# Shaping a nanobody against a FeoA-like domain

The target is a ferrous iron transporter FeoA-like domain-containing protein from Bacteroidota: MSVADAKTIRLSELPTGTRAVIKEHEQTDFKLTLMEMGCIPGEPVWIEMIAPMGDPMAIQIAGYYLSIRKQDAESIWVEVTPNYPNP

The starting binder is a nanobody (VHH): DVQLVESGGGLVQAGGSLGLSCAASGTDVSNYIAGWYRQAPGKQREMVATSWPDGSTNYADSAKGRFTISRDNAKNTVYLQMNSLKPEDTAVYYCNYLDAGYLTPGKSYWGQGTQVTVSS

Folding the sequences together gives this model.
Amino acid sequence: MSVADAKTIRLSELPTGTRAVIKEHEQTDFKLTLMEMGCIPGEPVWIEMIAPMGDPMAIQIAGYYLSIRKQDAESIWVEVTPNYPNP
Amino acid sequence: DVQLVESGGGLVQAGGSLGLSCAASGTDVSNYIAGWYRQAPGKQREMVATSWPDGSTNYADSAKGRFTISRDNAKNTVYLQMNSLKPEDTAVYYCNYLDAGYLTPGKSYWGQGTQVTVSS
Repeated sequence: MSVADAKTIRLSELPTGTRAVIKEHEQTDFKLTLMEMGCIPGEPVWIEMIAPMGDPMAIQIAGYYLSIRKQDAESIWVEVTPNYPNP
Repeated sequence: DVQLVESGGGLVQAGGSLGLSCAASGTDVSNYIAGWYRQAPGKQREMVATSWPDGSTNYADSAKGRFTISRDNAKNTVYLQMNSLKPEDTAVYYCNYLDAGYLTPGKSYWGQGTQVTVSS
């Protein structure tokens, strides 16, 4: 498995299309809401699209899509999943 | 429920033009992110162009200056005008509408694709 610091980044830093797994949340006023939407530790996530101005971001999480703000994504730590040649 | 109708694909000589359209029915897609993607045999699907509800657009480097995405919200339709076509543009082109509201679960809707073939 990955080394935590070497492969753990903020969701906001995840390249579009790169698969990752939610690891933890920083304490924020919106943490609970994000977790209720499915952003919980262990859940696969990826960024589907980023708006031209960098905000908002459309992500895939828990089998559906939702838009989040860049600041939401900055508060979420993810572990990048090793790249494999097919889903 | 939601249905997408793609049209405009076909065979064209290098240097030519094609216009693609994708009409949606079953829901108003004005606030969705609309996009065109393509996939050539043996390659991964790639973004070509996207149109966002605020009117902003993105283009892949390979499309800039040659392709134009537009939409007509009154017709619930997104278009891709492709000019100066090259053989490397040969692919199946797919339209996509992405419903991704802020913290509101949504879905992605894909067309079945239309073949674009550019002969040299």

Residues are numbered sequentially along each chain, not by an antibody scheme. Every structure and effect described here is predicted, and none comes from measurement.

The site centers on a target strand running from Tyr64 to Ile68, where the binder's CDR3 loop makes backbone hydrogen bonds. Nearby, the target's helices present Phe30, Thr33, Leu34, Met37 and Asp72. A further stretch of target strand and loop, from Glu48 to Pro56, meets the binder's CDR2, while Ile33 of CDR1 rests on target Met49.

Each variant is compared with its parent sequence, the best design up to that point.

## 1. What does Ala100Phe do?

It is predicted to bind much more weakly and is dropped. In CDR3, Ala100 lies against target Leu66 and Ser67 and shares a backbone hydrogen bond with the serine. With phenylalanine, no reliable binding arrangement emerges, perhaps because a ring cannot fit so close to the strand.

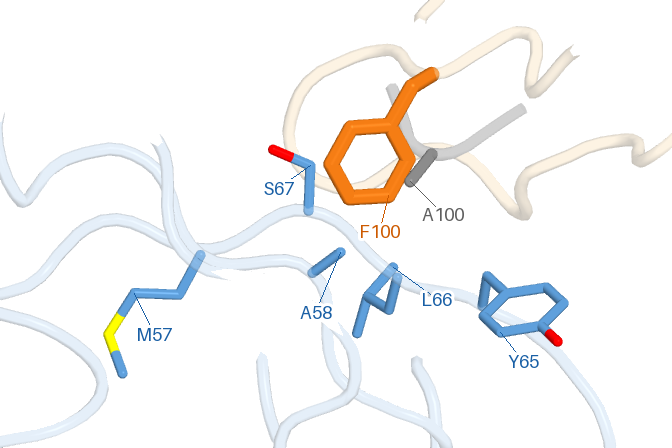
Ala100Phe is shown with the old side chain in gray, the new one in orange, and target residues including Leu66 and Ser67 in blue. These views use one predicted model apiece and draw its polar contacts as dashes; the description keeps to bonds found in a majority of the models.

## 2. How does Gly106Tyr fare?

It ranks far lower, so the parent sequence stays. Gly106 in CDR3 pairs its backbone with that of target Tyr65, whereas the variant cannot be placed with confidence. Glycine's small size and flexibility may be what allow this close approach.

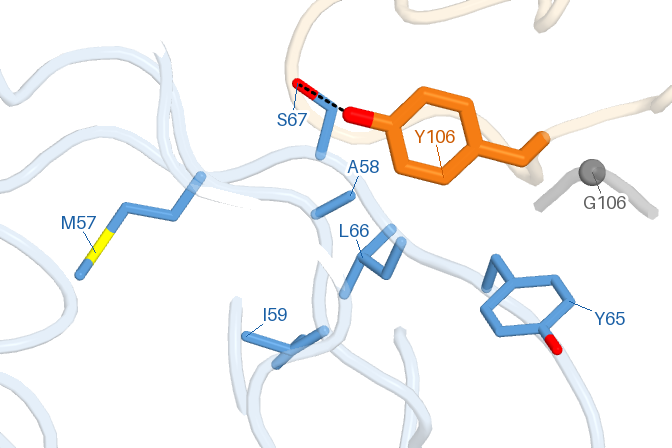
Gly106Tyr is shown beside target Ala58, Tyr65, Leu66 and Ser67.

## 3. What comes of Asn58Met, Gly101Thr, Leu103Phe and Ser108Tyr?

Predicted affinity rises sharply, and all four substitutions enter the parent sequence.

In CDR3, Phe103 keeps leucine's backbone bond to target Ser67 and adds packing against Phe30, Leu34, Ile68 and Asp72, a mostly hydrophobic patch suited to a ring. Where Ser108 met only target Tyr65, Tyr108 also reaches Met49 and Glu48, hydrogen bonding to the latter. Met58 in CDR2 lies on target Pro52 as asparagine did, while Thr101 gives up glycine's backbone bond to target Ser67. Binder Tyr102 also switches its hydrogen bond from target Asp72 to Asp55.

The new aromatic contacts are a plausible source of the gain, but this variant cannot apportion credit.

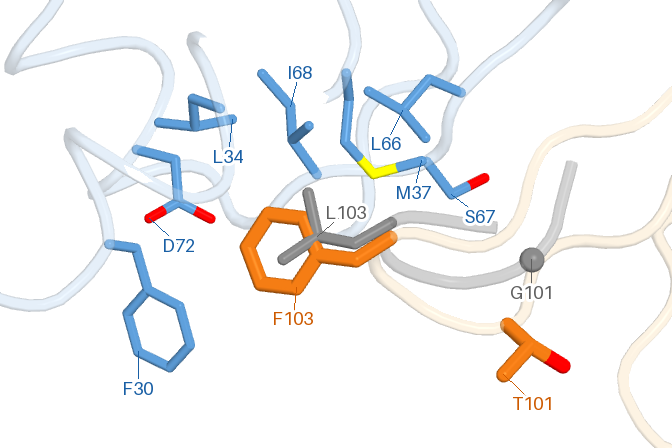
Leu103Phe and Gly101Thr appear with target Phe30, Leu34, Ser67, Ile68 and Asp72.

## 4. What about Trp52Leu, Asp99Ser, Phe103Leu and Gly106Trp?

The calculation strongly disfavors this set, and it is discarded. In CDR2, Trp52 covers target Met49 through Pro52 as well as Pro56, but leucine meets only Met53. Leu103 loses target Phe30 and Asp72 while gaining Thr33, and binder position 99 stays peripheral. Trp106 adds packing around target Tyr65, yet the binder as a whole shifts. The new contacts apparently do not repay the losses.

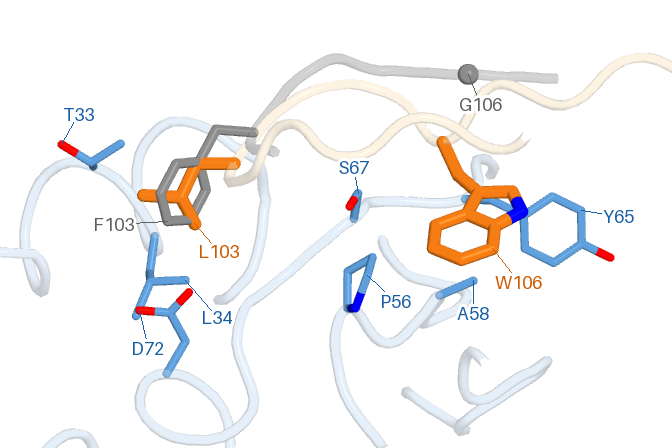
Phe103Leu and Gly106Trp appear with target Thr33, Leu34, Ala58, Tyr65 and Ser67.

## 5. How do Asp54Glu, Ser56Asn, Thr57Ile and Pro105Asp compare?

Together they rank far below the parent sequence, which stands. In CDR2, Asp54 and Thr57 only graze the target, and Ser56 rests on its Pro52. Pro105 in CDR3 sits against target Met37 and Tyr64. The variant yields no dependable complex. Placing a charge on that largely nonpolar surface is one possible cause among the four changes.

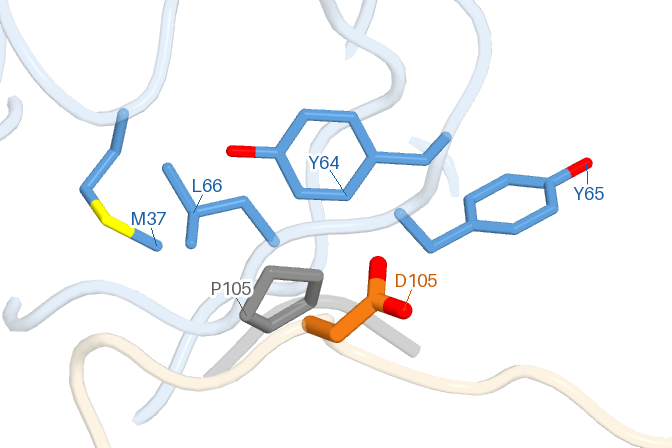
Pro105Asp is shown near target Met37 and Tyr64.

## 6. What is the effect of Tyr102Arg?

Predicted affinity falls steeply, so tyrosine stays. This CDR3 residue hydrogen bonds to target Asp55 and lies against Pro56, Ile68 and Arg69. Of these, arginine keeps only Arg69, though it forms a salt bridge with target Asp72. The charge pair seems a poor trade for the ring's fit and hydrogen bond.

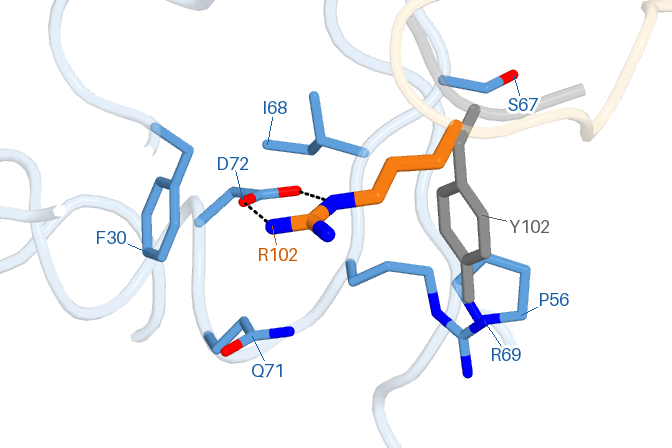
Tyr102Arg is shown among target Pro56, Ile68, Arg69 and Asp72.

## 7. What happens with Tyr102Gln?

It is expected to hurt considerably and is not kept. Glutamine merely brushes target Ser67, Arg69 and Asp72, and the neighboring binder Phe103 loses its backbone bond to Ser67, although Thr101 gains one. Tyrosine's ring may therefore brace the loop as well as touch the target.

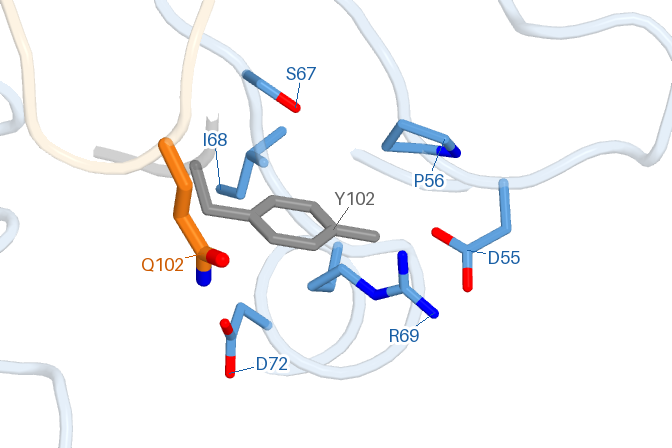
Tyr102Gln is shown with target Asp55, Pro56, Ser67, Arg69 and Asp72.

## 8. Where do Trp52Phe, Met58Asn, Phe103Leu and Tyr108Ser lead?

The variant is predicted to bind far more weakly and is set aside. Phe52 holds most of tryptophan's contacts but loses target Pro56, and Asn58 still meets target Pro52. Leu103 trades the hydrophobic patch for target Thr33, while Ser108 retains only target Tyr65. Smaller side chains cover less of the site, which probably explains their joint cost.

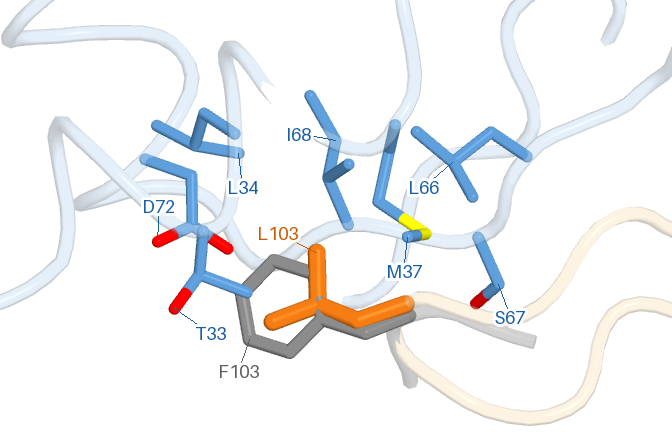
Phe103Leu appears beside target Thr33, Leu34, Ser67 and Ile68.

## 9. What does Tyr108Ser do alone?

It ranks far lower, and Tyr108 is retained. Without the tyrosine that spans target Glu48, Met49 and Tyr65, the binder has no convincing placement. The starting design did dock with serine here, so context matters, but this isolated change shows that the parent sequence depends on Tyr108.

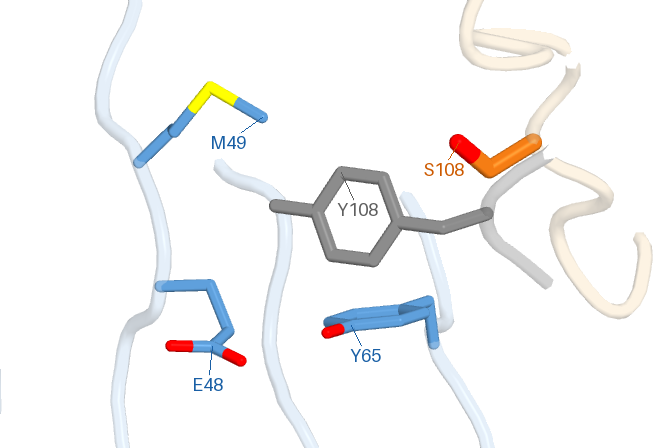
Tyr108Ser is shown against target Glu48, Met49 and Tyr65.

## 10. How do Asp54Tyr, Ser56Glu, Phe103Leu and Tyr108Asp fare?

Predicted affinity falls a long way, and none is carried forward. Tyr54 finds no lasting partner, while Glu56 adds a hydrogen bond to the backbone of target Met53. Leu103 again leaves the hydrophobic patch for target Thr33. Asp108 keeps only target Tyr65 and may be repelled by Glu48, the acid to which tyrosine bonded.

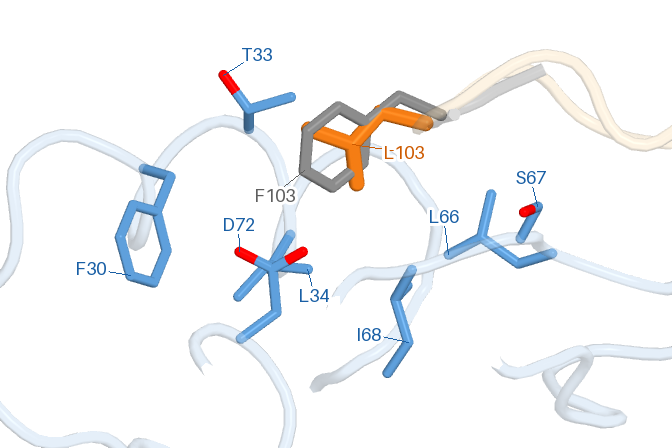
Phe103Leu is shown with target Phe30, Thr33, Leu34 and Ile68.

## 11. What follows from Ser56Asn, Leu98Trp, Tyr102Ala and Tyr108Phe?

The calculation heavily disfavors them, leaving the parent sequence unchanged. No trustworthy complex is available to inspect. Alanine removes the ring that lay on target Pro56, Ile68 and Arg69, and Phe108 lacks the hydroxyl that bonded to target Glu48. Trp98 adds bulk where leucine met target Tyr65. Any of these, or Asn56, could contribute.

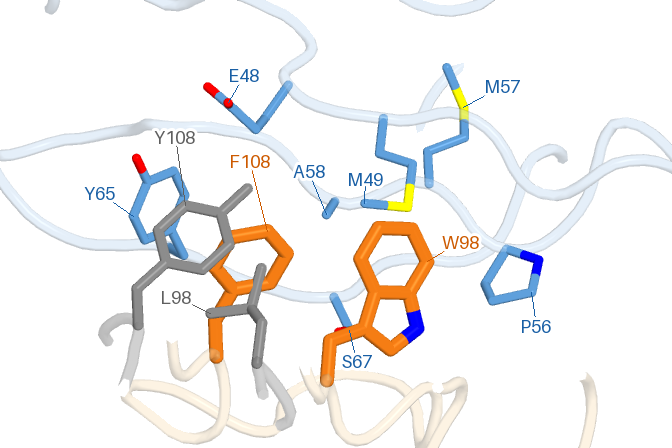
Leu98Trp and Tyr108Phe appear with target Glu48, Met49, Ala58 and Tyr65.

## 12. What about Ile33Val, Thr57Tyr, Tyr102Val and Thr104Pro?

This variant ranks much lower and is dropped. Its position on the target is uncertain. Both threonines were marginal contacts, but the valines shorten the side chain on target Met49 and remove the ring on target Pro56. Proline might also distort CDR3 beside the target strand.

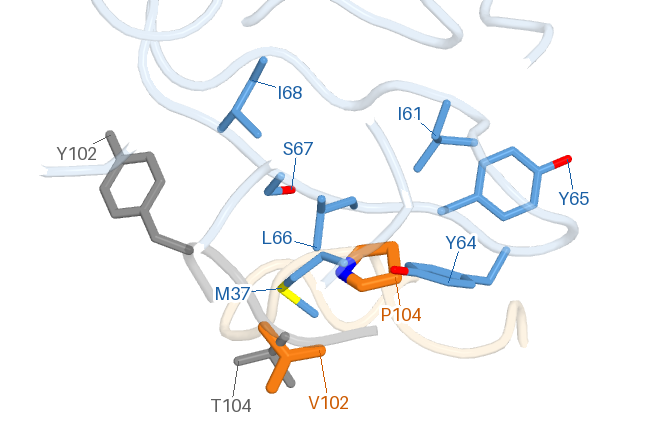
Tyr102Val and Thr104Pro are overlaid on the parent's pose, near target Tyr65, Leu66, Ser67 and Ile68.

## 13. What do Asp54Gly, Ser56Leu, Phe103Glu and Gly106Leu do?

They are expected to hurt greatly, so the parent sequence holds. No clear binding mode is found. Glu103 would bring a charge to the hydrophobic patch near target Asp72, and Leu106 could crowd the backbone pairing at target Tyr65. Neither effect can be separated from the CDR2 substitutions.

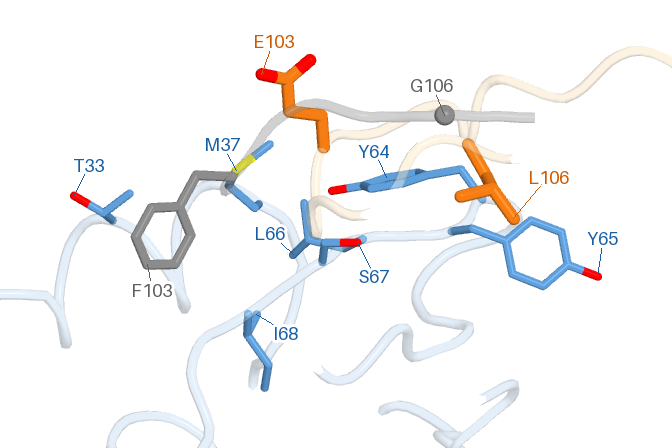
Phe103Glu and Gly106Leu are overlaid on the parent's pose, near target Thr33, Met37, Tyr65 and Ile68.

## 14. How does Trp52Met compare?

It is predicted to bind much more weakly, and tryptophan stays. The broad indole ring covers target Met49, Ile50, Ala51, Pro52 and Pro56, whereas methionine gives no reliable fit. Hydrophobicity alone seems insufficient at this proline-rich loop, which probably suits a large, flat surface.

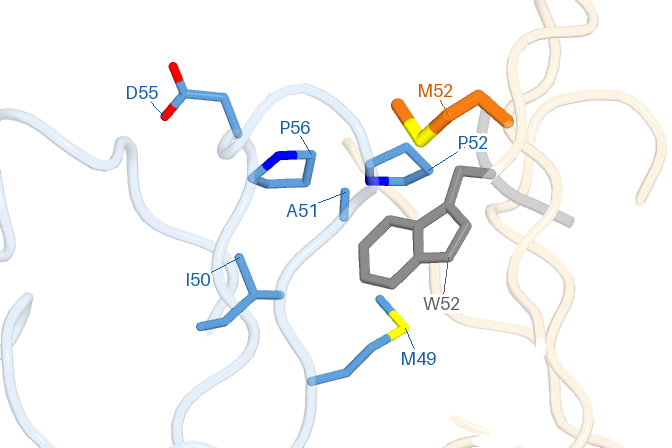
Trp52Met is shown beside target Met49, Ile50, Ala51, Pro52 and Pro56.

## 15. What happens with Phe103Tyr?

It is predicted to bind more tightly and becomes the parent sequence. Tyrosine preserves the packing on target Phe30, Leu34, Ile68 and Asp72, along with the backbone bond to Ser67. It adds contact with target Thr33 and a hydrogen bond to Asp72. The hydroxyl likely helps by engaging the patch's polar edge while the ring stays in place.

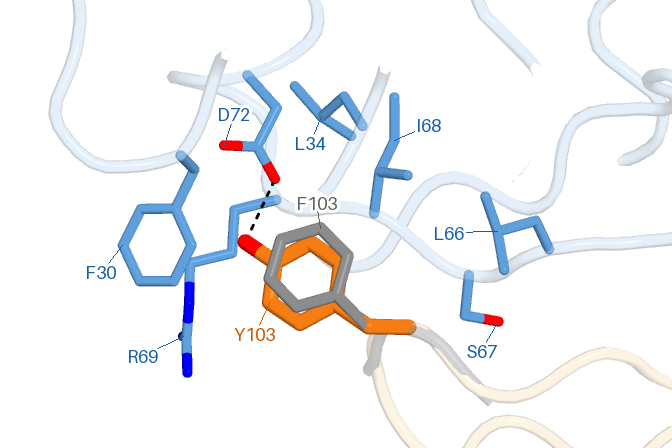
Phe103Tyr is shown among target Phe30, Leu34, Ile68 and Asp72.

## 16. What is the effect of Thr104Val?

Predicted affinity is essentially unchanged, and threonine is kept. Both of these similarly shaped side chains only skim target Tyr65 and Leu66, so the hydroxyl appears to matter little at this CDR3 position.

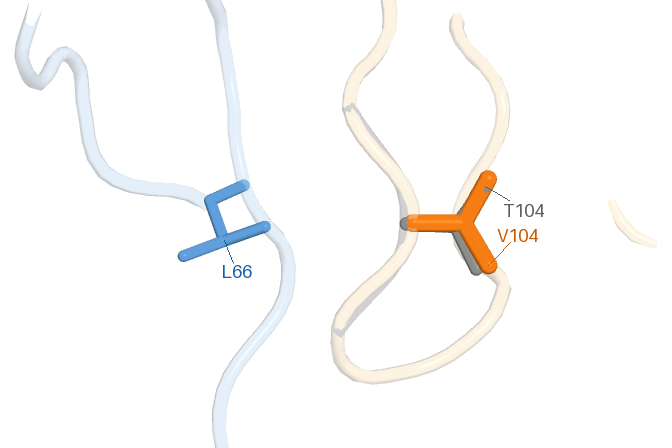
Thr104Val is shown next to target Leu66.

## 17. How does Leu98Phe fare?

It ranks far lower and is not adopted. Leu98 in CDR3 rests on target Tyr65, and phenylalanine also reaches Met49 and Ala58. Meanwhile, binder Tyr102 loses its hydrogen bond to target Asp55. The ring may nudge the loop, but the contacts do not fully explain so large a drop.

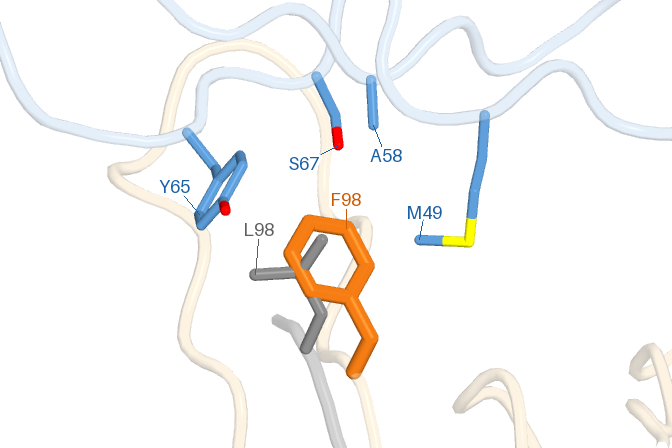
Leu98Phe appears with target Met49, Ala58 and Tyr65.

## 18. What does Gly106Tyr do in this parent sequence?

The calculation strongly disfavors it, and glycine remains. Tyrosine keeps the backbone bond to target Tyr65, lies against Tyr65 and Leu66, and hydrogen bonds to Ser67. However, binder Trp52 loses target Met49 and Ile50, and binder Ser56 loses target Pro52. Bulk here may unseat the rest of the interface, which would fit every replacement tried for this glycine.

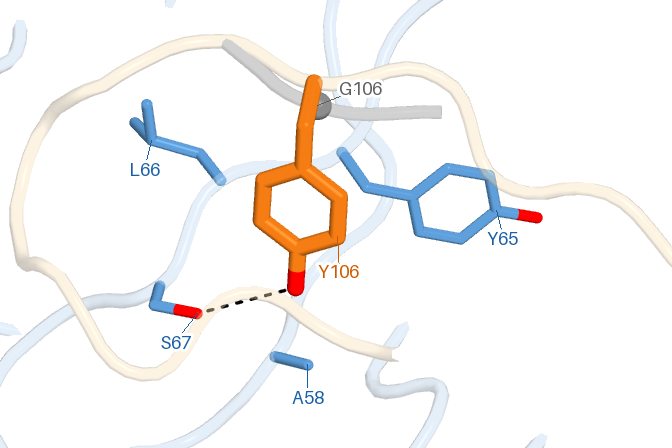
Gly106Tyr is shown with target Ala58, Tyr65, Leu66 and Ser67.

## What does this target want from a binder?

The best design is variant 15, which ranks far above the start and has a confidently predicted interface. It carries Asn58Met, Gly101Thr, Leu103Tyr and Ser108Tyr.

Its sequence is: DVQLVESGGGLVQAGGSLGLSCAASGTDVSNYIAGWYRQAPGKQREMVATSWPDGSTMYADSAKGRFTISRDNAKNTVYLQMNSLKPEDTAVYYCNYLDATYYTPGKYYWGQGTQVTVSS

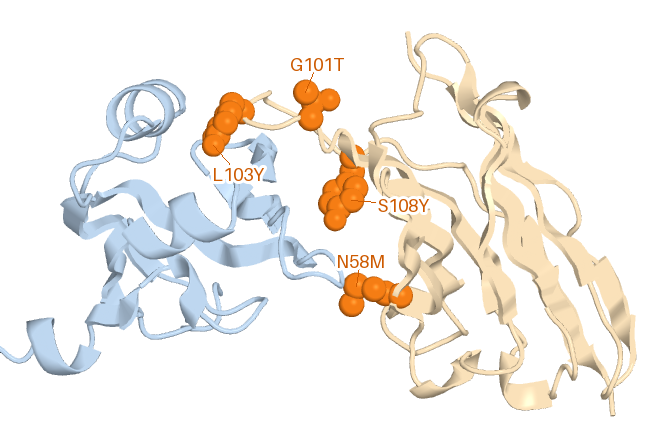
The whole final complex is shown with the target in pale blue, the binder in pale orange, and side chains that differ from the start as orange spheres.

The predictions favor a CDR3 whose backbone pairs with target Tyr65 and Ser67, supported by aromatic side chains. Tyrosine suits binder positions 102, 103 and 108, where it combines ring packing with a hydrogen bond to a target acid: Asp55, Asp72 and Glu48, respectively. In CDR2, Trp52 supplies a broad surface for the target's loop around Pro52.

Binder positions 100 and 106 are best kept small, and leucine is preferred to a ring at 98. Position 104 tolerates valine, while Met58 and Thr101 are never tested alone. The predictions argue against removing the key aromatic rings or adding bulk along the paired strand, even when the replacement makes new contacts of its own.